Designing a Minibinder Against ArsD

How does a small helical protein hold on to a surface where greasy side chains, exposed backbone and charges lie side by side? Nonpolar groups benefit from burial, while polar groups give up water at a cost unless they find a new partner. That is the problem posed by this loop-rich site on ArsD, the arsenical resistance operon trans-acting repressor from Natranaerovirga.

Here is the target: MSKIKIDIFGIESYVLGKSCCGKTYCDKNTRTNKESYEEFLEFIGKMDIQDKVDINFIDIVKENLENYEEVKEELKEGAIIPLVYINGVLEFQEGIPSTKIYKKILDQWV

And here is the starting binder, 84 residues long: SRRRRRRRRLLRFLRRLFRFLRRFQGNEFYQQFKETLEEIIDYYIERFNANEGSDDADDLYDDLYLILSIYVRNFYRLYARYNQ

Predicted starting complex, target first:
Amino acid sequence: MSKIKIDIFGIESYVLGKSCCGKTYCDKNTRTNKESYEEFLEFIGKMDIQDKVDINFIDIVKENLENYEEVKEELKEGAIIPLVYINGVLEFQEGIPSTKIYKKILDQWV
Amino acid sequence: SRRRRRRRRLLRFLRRLFRFLRRFQGNEFYQQFKETLEEIIDYYIERFNANEGSDDADDLYDDLYLILSIYVRNFYRLYARYNQ
């Protein structure tokens, strides 16, 4: 039971804008939530830890939010998709920050 | 009556949303927004049809309103960043 569960909530086709590294905005390229998720999967693959994580993307339009009441409450309170949950705890929002997520994975890996 | 009030709120929101969207007809960022919005609406039409006459339909109105509110909020944030 050493796999770390990463659940990412978003809307697949929705455009994601992301500020870069301590700057207000440094990347003019836009990505959909799905594209950002795919970039994250590629990043994890390069780190060769795929066997040690369980990564899921949950589309909040297609899924029954009744099964995700905590997420629904966070969204009602203004959380900005995409949301990144690590082992049931909301760690990041408004993006899928690959390097920061990886550091959180390492911190939880005893 | 709760269902009627929720439906009326949703219809007003949709009218405002479509009026707002006309301002962006020539914008490339809007085209991606429009495609996603159409997918959301089509999906919910199917769910409304599947739940016609049931008590579960009230939840669908609330969920759609929440999803559209999130979607529009994110659009404003991205549009502001893109059009500085």
């Amino acid at each position: 039971m050493s796999k770390i569960k990463i659940d990412i909530f978003g809307i697949e086709s929705y455009v994601l804008g992301k500020s870069c590294c301590g700057k207000t905005y440094c990347d003019k390229n836009t990505r959909t939530n799905k594209e950002s998720y795919e970039e994250f999967l590629e990043f994890i693959g390069k780190m060769d830890i795929q066997d040690k994580v369980d990564i899921n993307f949950i589309d909040i339009v297609k899924e029954n939010l009744e099964n995700y009441e905590e997420v629904k409450e966070e969204l009602k309170e203004g959380a900005i998709i995409p949301l990144v949950y690590i082992n049931g705890v909301l760690e990041f929002q408004e993006g899928i920050p690959s390097t920061k997520i990886y550091k959180k994975i390492l911190d939880q890996w005893v | 009556s709760r269902r009627r009030r929720r439906r009326r709120r949703l219809l007003r929101f949709l009218r405002r949303l479509f009026r707002f969207l006309r301002r962006f007809q020539g914008n490339e960022f809007y085209q991606q927004f429009k495609e996603t919005l159409e997918e959301i609406i089509d999906y919910y039409i199917e769910r409304f049809n599947a739940n016609e006459g049931s008590d579960d339909a009230d939840d669908l109105y609330d969920d759609l309103y929440l999803i559209l509110s999130i979607y529009v909020r994110n659009f404003y944030r991205l549009y502001a960043r893109y059009n500085q």

Nothing here is measured in a lab: the structures are predicted, and each effect is judged by how a model rates the interface.

At the outset, the binder's second helix lies against target Ser13, Val15, Val61 and Lys62. Its third helix covers target Tyr14, Leu75 and Ile80, with salt bridges to Lys72 and Glu94. A script chooses substitutions in the binder, and we compare each mutant with the incumbent, the best design so far.

We begin with R81N, in the third helix, which ranks about the same as the start. Binder Arg81 forms a salt bridge with target Glu94, whereas the neutral asparagine rests against target Ser19 in a shifted pose. The bridge seems dispensable here, but nothing is gained, so arginine stays.

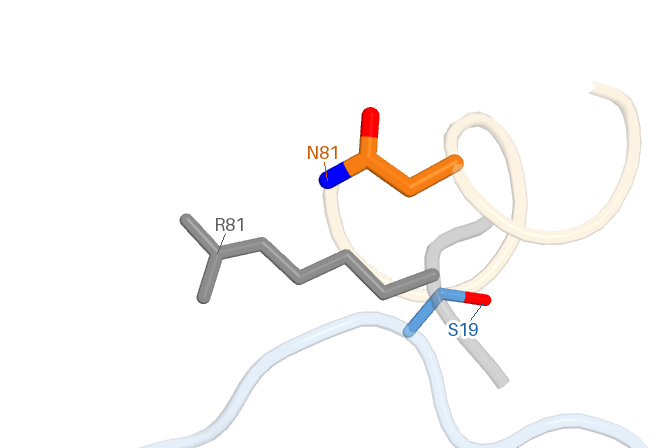
R81N near target Ser19, with the old binder laid onto the new pose; close-ups show the old side chain in gray, the new one in orange and target residues in blue. Only one of the repeated predictions is pictured each time, with dashes for its possible hydrogen bonds; a bond that most other predictions lack is treated as absent in the text.

I70W, also in the third helix, leaves the ranking essentially unchanged. Binder Ile70 touches target Leu75. Tryptophan keeps that contact, reaches Ile80 and Ile81, and hydrogen-bonds to the backbone of Ala79, but binder Arg73 loses its contact with target Gly78. The gains and the loss may cancel, and we keep isoleucine.

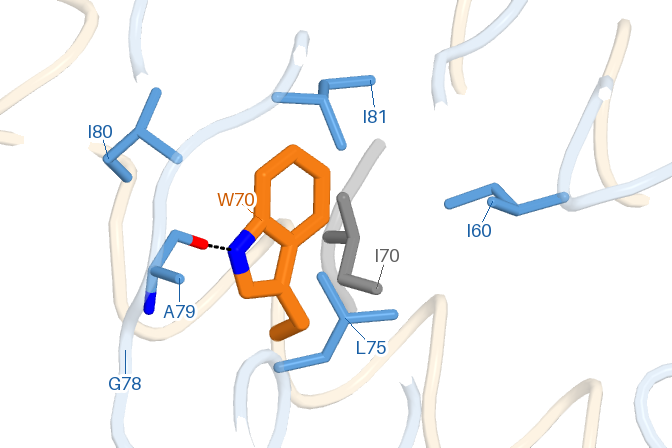
I70W among target Leu75, Gly78, Ala79, Ile80 and Ile81.

For T36V/Y71L, the predicted effect is neutral. In the second helix, binder Thr36 hydrogen-bonds to the backbone of target Ser13; valine, lacking the hydroxyl, leans on target Tyr14 instead. In the third, leucine meets target Ile11 and Tyr14 just as tyrosine does. The pair is not carried forward.

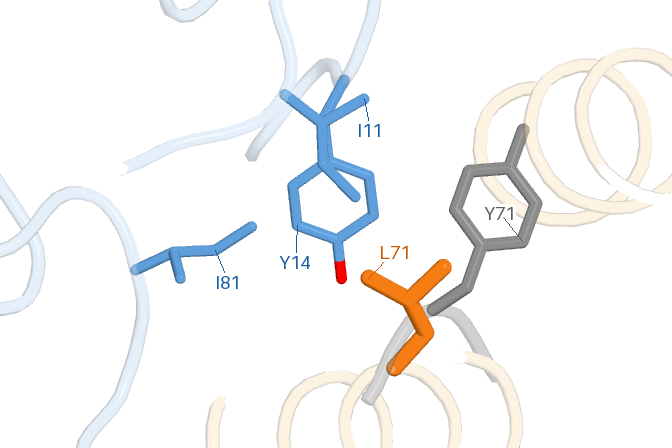
Y71L beside target Ile11, Tyr14 and Ile81.

Q32N/I40T/N74Q outperforms the start in silico and becomes the incumbent. In the second helix, binder Asn32 keeps the contact with target Val15 and adds hydrogen bonds to the backbone of Ser13 and Val15, while binder Thr40 touches target Val61 as isoleucine does. In the third, binder Asn74 only grazes target Tyr14, Ile80 and Ile81; the longer glutamine settles against them and hydrogen-bonds to the Ile81 backbone. Elsewhere, binder Leu66 loses touch with target Lys72. Amides of the right length to pair with exposed backbone are a plausible explanation, though no single substitution can take the credit.

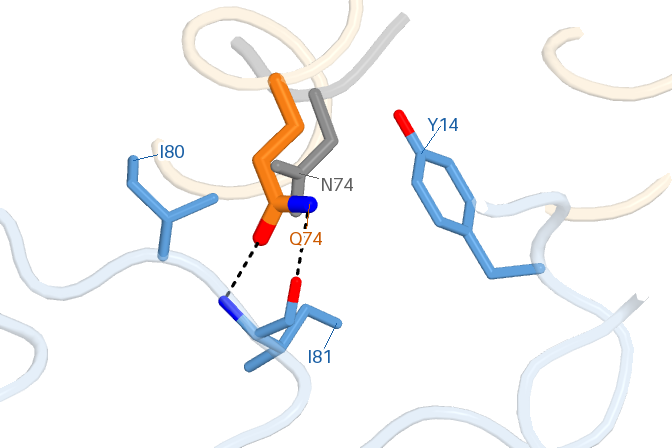
N74Q with target Tyr14, Ile80 and Ile81.

L66D ranks far worse than this incumbent. Binder Leu66, in the third helix, lies against target Leu75 and Lys76. With aspartate, the model cannot place the binder reliably, so we have no new contacts to read. Putting a short, charged side chain against nonpolar surface is probably costly, even with lysines nearby.

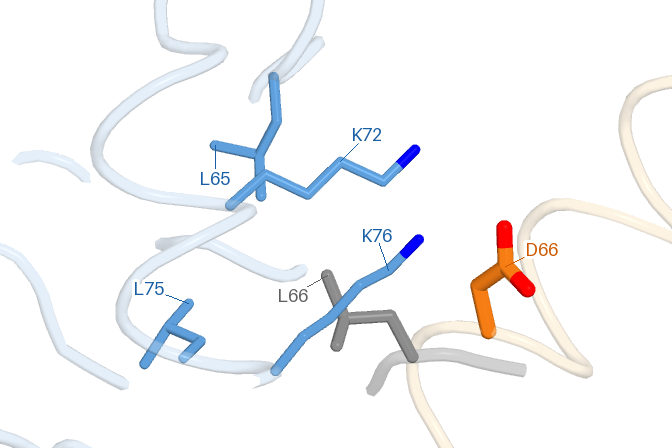
L66D facing target Leu65, Lys72, Leu75 and Lys76.

L66Y is strongly disfavored by the calculation as well. Tyrosine offers target Leu75 and Lys76 plenty of nonpolar surface, yet no dependable complex emerges. Charge alone therefore cannot explain this position, which seems to suit the size and shape of leucine.

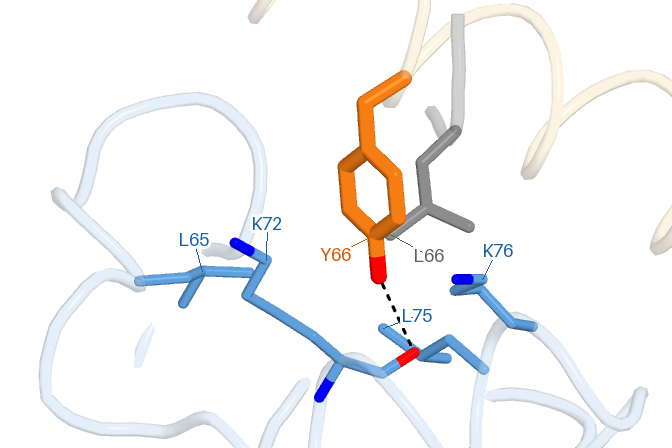
L66Y with target Leu65, Lys72, Leu75 and Lys76.

D63E/R81L underperforms in silico. In the incumbent's third helix, Asp63 pairs with target Lys72, close to the like charge of target Glu66, and binder Arg81 pairs with target Glu94. The mutant's placement is uncertain. A longer acid may fit poorly, and leucine cannot form a salt bridge, but we cannot separate the two effects.

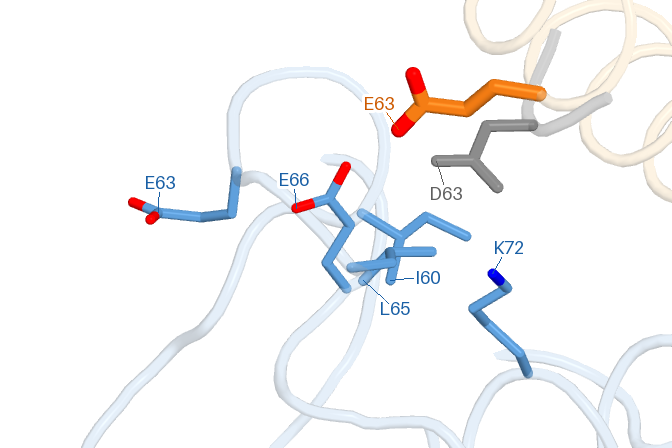
D63E near target Leu65, Glu66 and Lys72.

With T40R/Y71W, the predicted effect is strongly negative. Binder Thr40 sits against target Val61, and binder Tyr71 against target Ile11 and Tyr14. Both replacements are larger, and one brings charge to a nonpolar contact. Crowding is a reasonable guess, but there is no trustworthy pose to check it against.

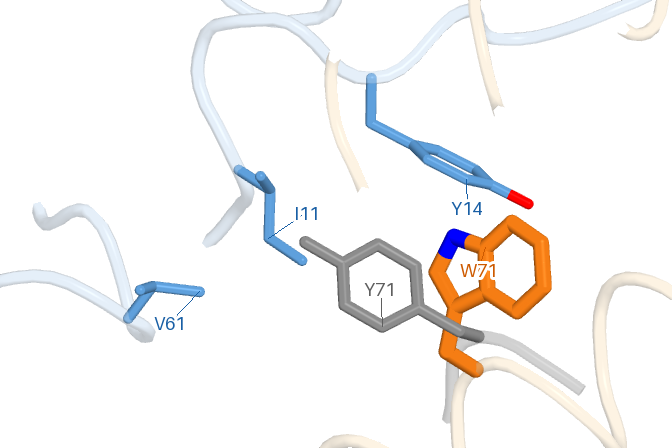
Y71W, laid onto the earlier design's pose, with target Ile11, Tyr14 and Val61.

R73Q ranks worse. From the third helix, binder Arg73 hydrogen-bonds to the backbone of target Leu75 and Ala79 while lying along Gly78 and Ile80. Glutamine leaves the binding mode unresolved, perhaps because it lacks the reach and the multiple donors with which arginine can span backbone carbonyls.

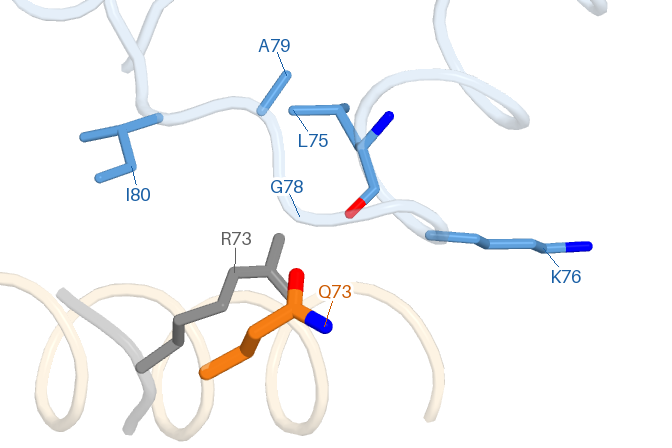
R73Q beside target Leu75, Gly78, Ala79 and Ile80.

D59E/D63S/L66E, all in the third helix, is disfavored by the calculation. Binder position 59 stays acidic, although Asp59 already sits against target Glu66. Serine removes the charge that pairs with target Lys72, and glutamate replaces the leucine on target Leu75 and Lys76. Any of these could hurt, and the predicted complex is too uncertain to say which.

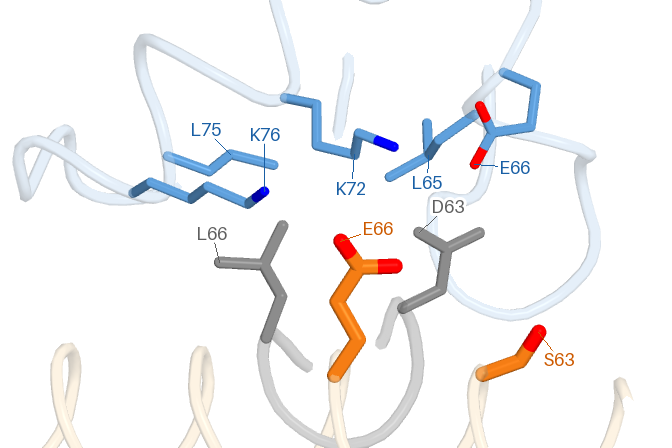
L66E and D63S with target Glu66, Lys72, Leu75 and Lys76.

R47Y, in the second helix, has a negative predicted effect. Binder Arg47 donates a hydrogen bond to the backbone of target Val61. A rigid aromatic side chain may be unable to reproduce that geometry, though the mutant gives no firm structure to inspect.

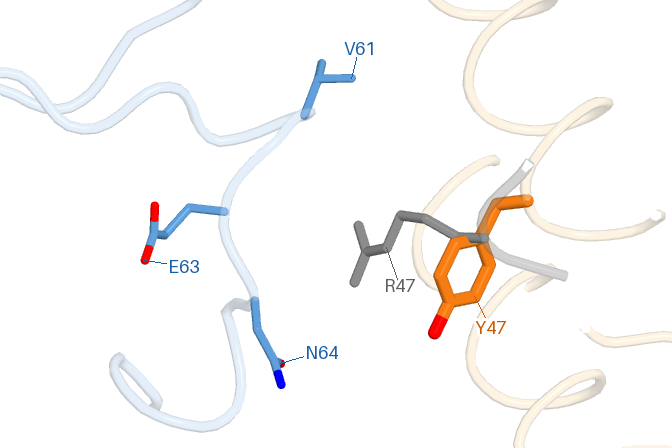
R47Y near target Val61, Glu63 and Asn64.

I70V/Q74F/R77N underperforms the incumbent in silico. Valine trims the side chain that meets target Leu75 and Ile81, and phenylalanine cannot make glutamine's hydrogen bond to the Ile81 backbone. Asparagine lacks the length and charge of binder Arg77, which lies on target Ile80 and pairs with Glu94. Lost polar partners may be responsible, but the pose is unreliable and no substitution is isolated.

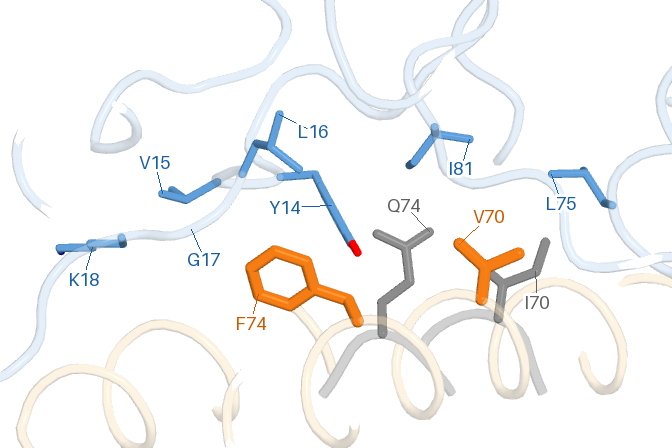
Q74F and I70V with target residues including Tyr14, Leu75 and Ile81.

Y43Q ranks level with the incumbent and is not kept. Binder Tyr43, in the second helix, covers target Val61 and Lys62 and hydrogen-bonds to the Lys62 backbone. Glutamine retains only the Val61 contact, but binder Arg47 takes up a bond to that same backbone, which may compensate.

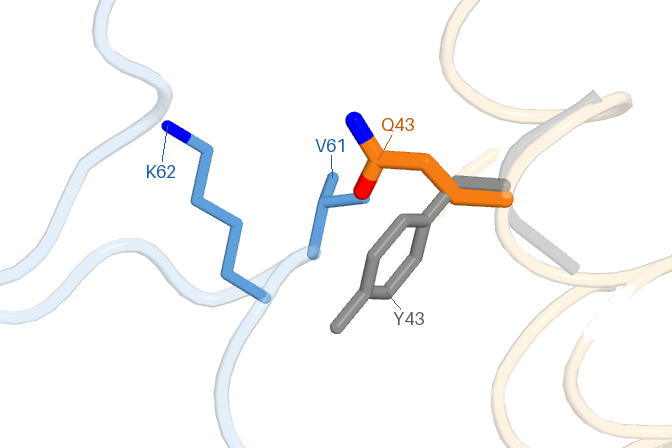
Y43Q beside target Val61 and Lys62.

F29S/D59Y/L66E ranks far worse. Binder Phe29, in the second helix, has no consistent target partner at this stage; binder Asp59 touches target Glu66, and binder Leu66 touches target Leu75 and Lys76. The mutant finds no convincing placement. Given the single substitutions at position 66, losing leucine is the leading suspect, although the other two may contribute.

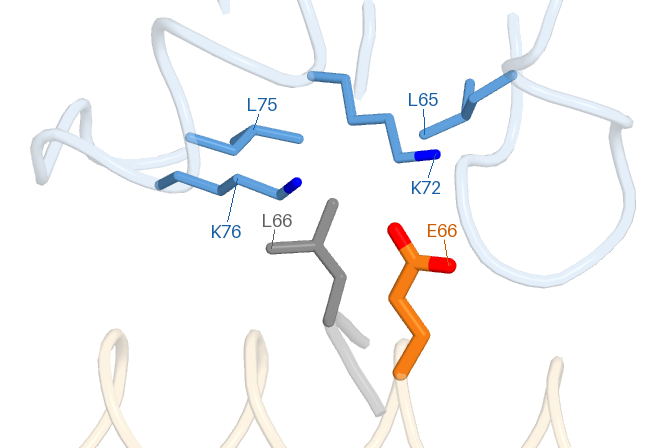
L66E among target Leu65, Lys72, Leu75 and Lys76.

T36V, now alone, is favored by the calculation and joins Q32N/I40T/N74Q in the incumbent. In this background, binder Thr36 simply rests on target Tyr14, without its original hydrogen bond. Valine, similar in shape but nonpolar, contacts both Ser13 and Tyr14, so it may spare the burial of an unpaired hydroxyl. Nearby, binder Glu28 gains a salt bridge to target Lys18, and binder Phe29 and Asn32 gain contacts with target Val15 and Tyr14, respectively.

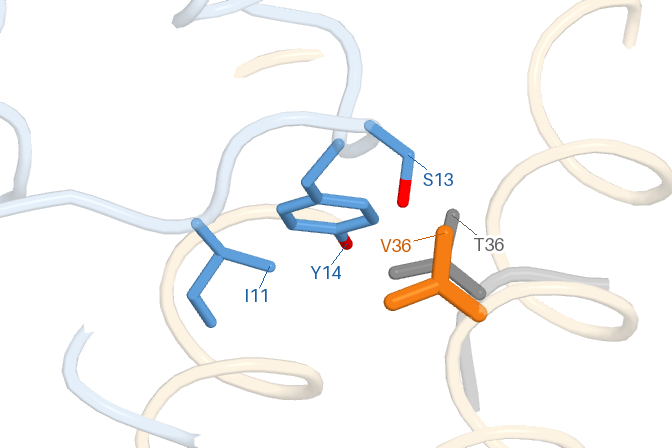
T36V with target Ile11, Ser13 and Tyr14.

Q74R underperforms by a wide margin in silico. Arginine still touches target Tyr14, but gives up glutamine's packing against Ile80 and Ile81 and its bond to the Ile81 backbone. The losses spread to the binder's Glu28 salt bridge, its Phe29 contact and the bond from its Asn32 to target Ser13. This suggests that a long, charged residue here disturbs the seating of the neighboring helix too.

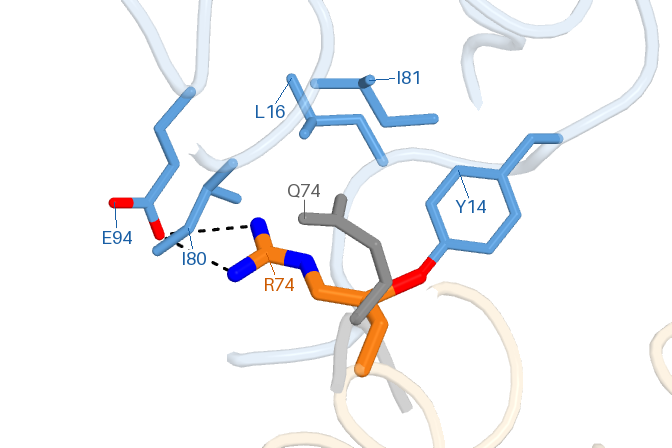
Q74R among target Tyr14, Leu16, Ile80, Ile81 and Glu94.

For R73A, the predicted effect is large and negative. A methyl group can neither bond to the backbone of target Leu75 and Ala79 nor offer much to Gly78 and Ile80, and the model settles on no clear arrangement. Together with R73Q, this argues that arginine's length and hydrogen bonding matter here.

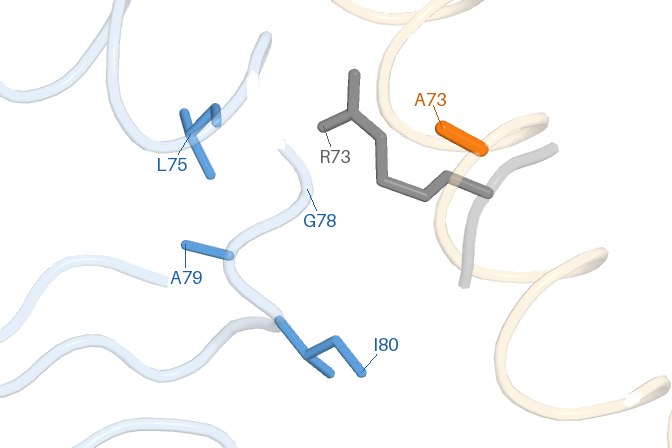
R73A beside target Leu75, Gly78, Ala79 and Ile80.

D59Y/I70V ranks better, and both substitutions are carried forward. Binder Tyr59 keeps the contact with target Glu66 while removing an acid from beside an acid. Binder Val70 meets target Leu75 and Ile81 as isoleucine does. Relief of repulsion is an attractive explanation, but neither change is tested alone. Notice that each has already appeared in a losing combination, which evidently need not condemn all its members.

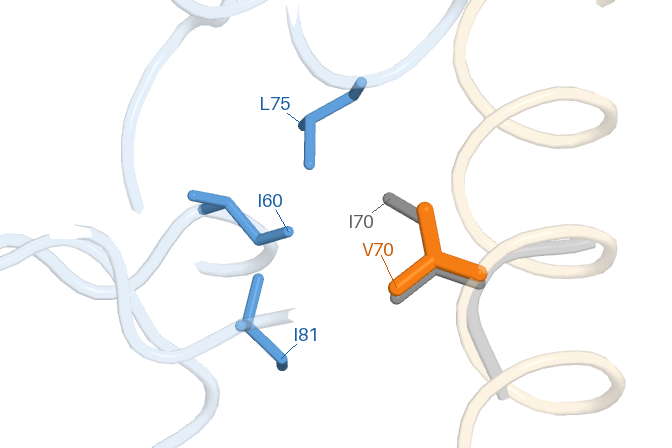
I70V with target Ile60, Leu75 and Ile81.

Y71L, on its own, outperforms that incumbent in silico and is kept. Leucine preserves the packing against target Ile11 and Tyr14, along with the hydrogen bond from the binder's backbone to Tyr14. Elsewhere, binder Arg81 regains its bridge to target Glu94, and binder Val36 loses contact with target Ser13. A smaller side chain may fit more easily, but the contacts do not clearly explain the gain. Since T36V/Y71L makes no difference in the starting design, the background appears to matter.

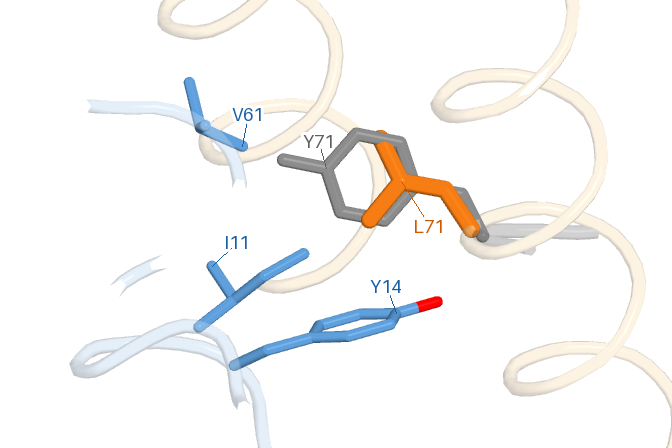
Y71L beside target Ile11, Tyr14 and Val61.

The best design overall therefore carries Q32N/T36V/I40T/D59Y/I70V/Y71L/N74Q. It ranks far better than the start, and its interface is predicted with confidence, although whether it really binds is unknown.

Here is its sequence: SRRRRRRRRLLRFLRRLFRFLRRFQGNEFYQNFKEVLEETIDYYIERFNANEGSDDADYLYDDLYLILSVLVRQFYRLYARYNQ

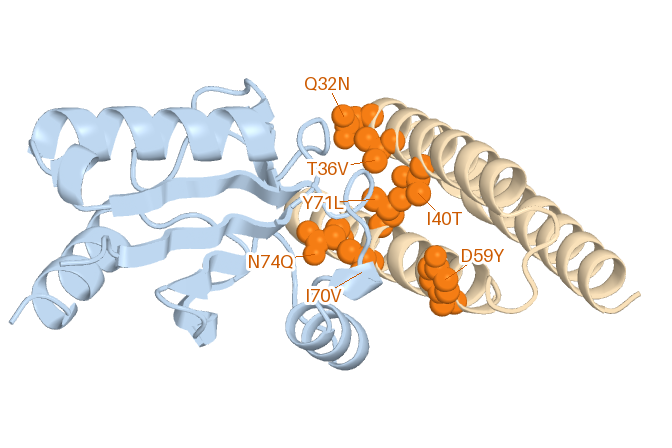
The whole final complex, with the target in pale blue, the binder in pale orange and the side chains that differ from the start as orange spheres.

So what does this target want? The predictions favor polar side chains that reach its exposed backbone: binder Arg73 for target Leu75 and Ala79, binder Gln74 for target Ile81, and binder Asn32 for target Ser13 and Val15. Single substitutions support the first two, while the case for Asn32 rests on a combined change.

Around these, the predictions favor modest aliphatic side chains: binder Leu66 against target Leu75 and Lys76, and binder Val36 and Leu71 around target Tyr14. Binder position 70 is more forgiving, with valine in the best design and tryptophan tolerated at the start, and position 43 accepts glutamine as well as tyrosine. The favored design also sets a neutral residue opposite target Glu66, acids opposite target Lys18 and Lys72, and arginines opposite target Glu94.

What the calculations advise against is an acid or a tyrosine at binder position 66, a shorter side chain at 73, arginine at 74, tyrosine at 47, and added bulk at 40 and 71 together. For predicted binding at this site, a side chain that fits and finds its polar partner appears to count for more than one that simply touches more of the target.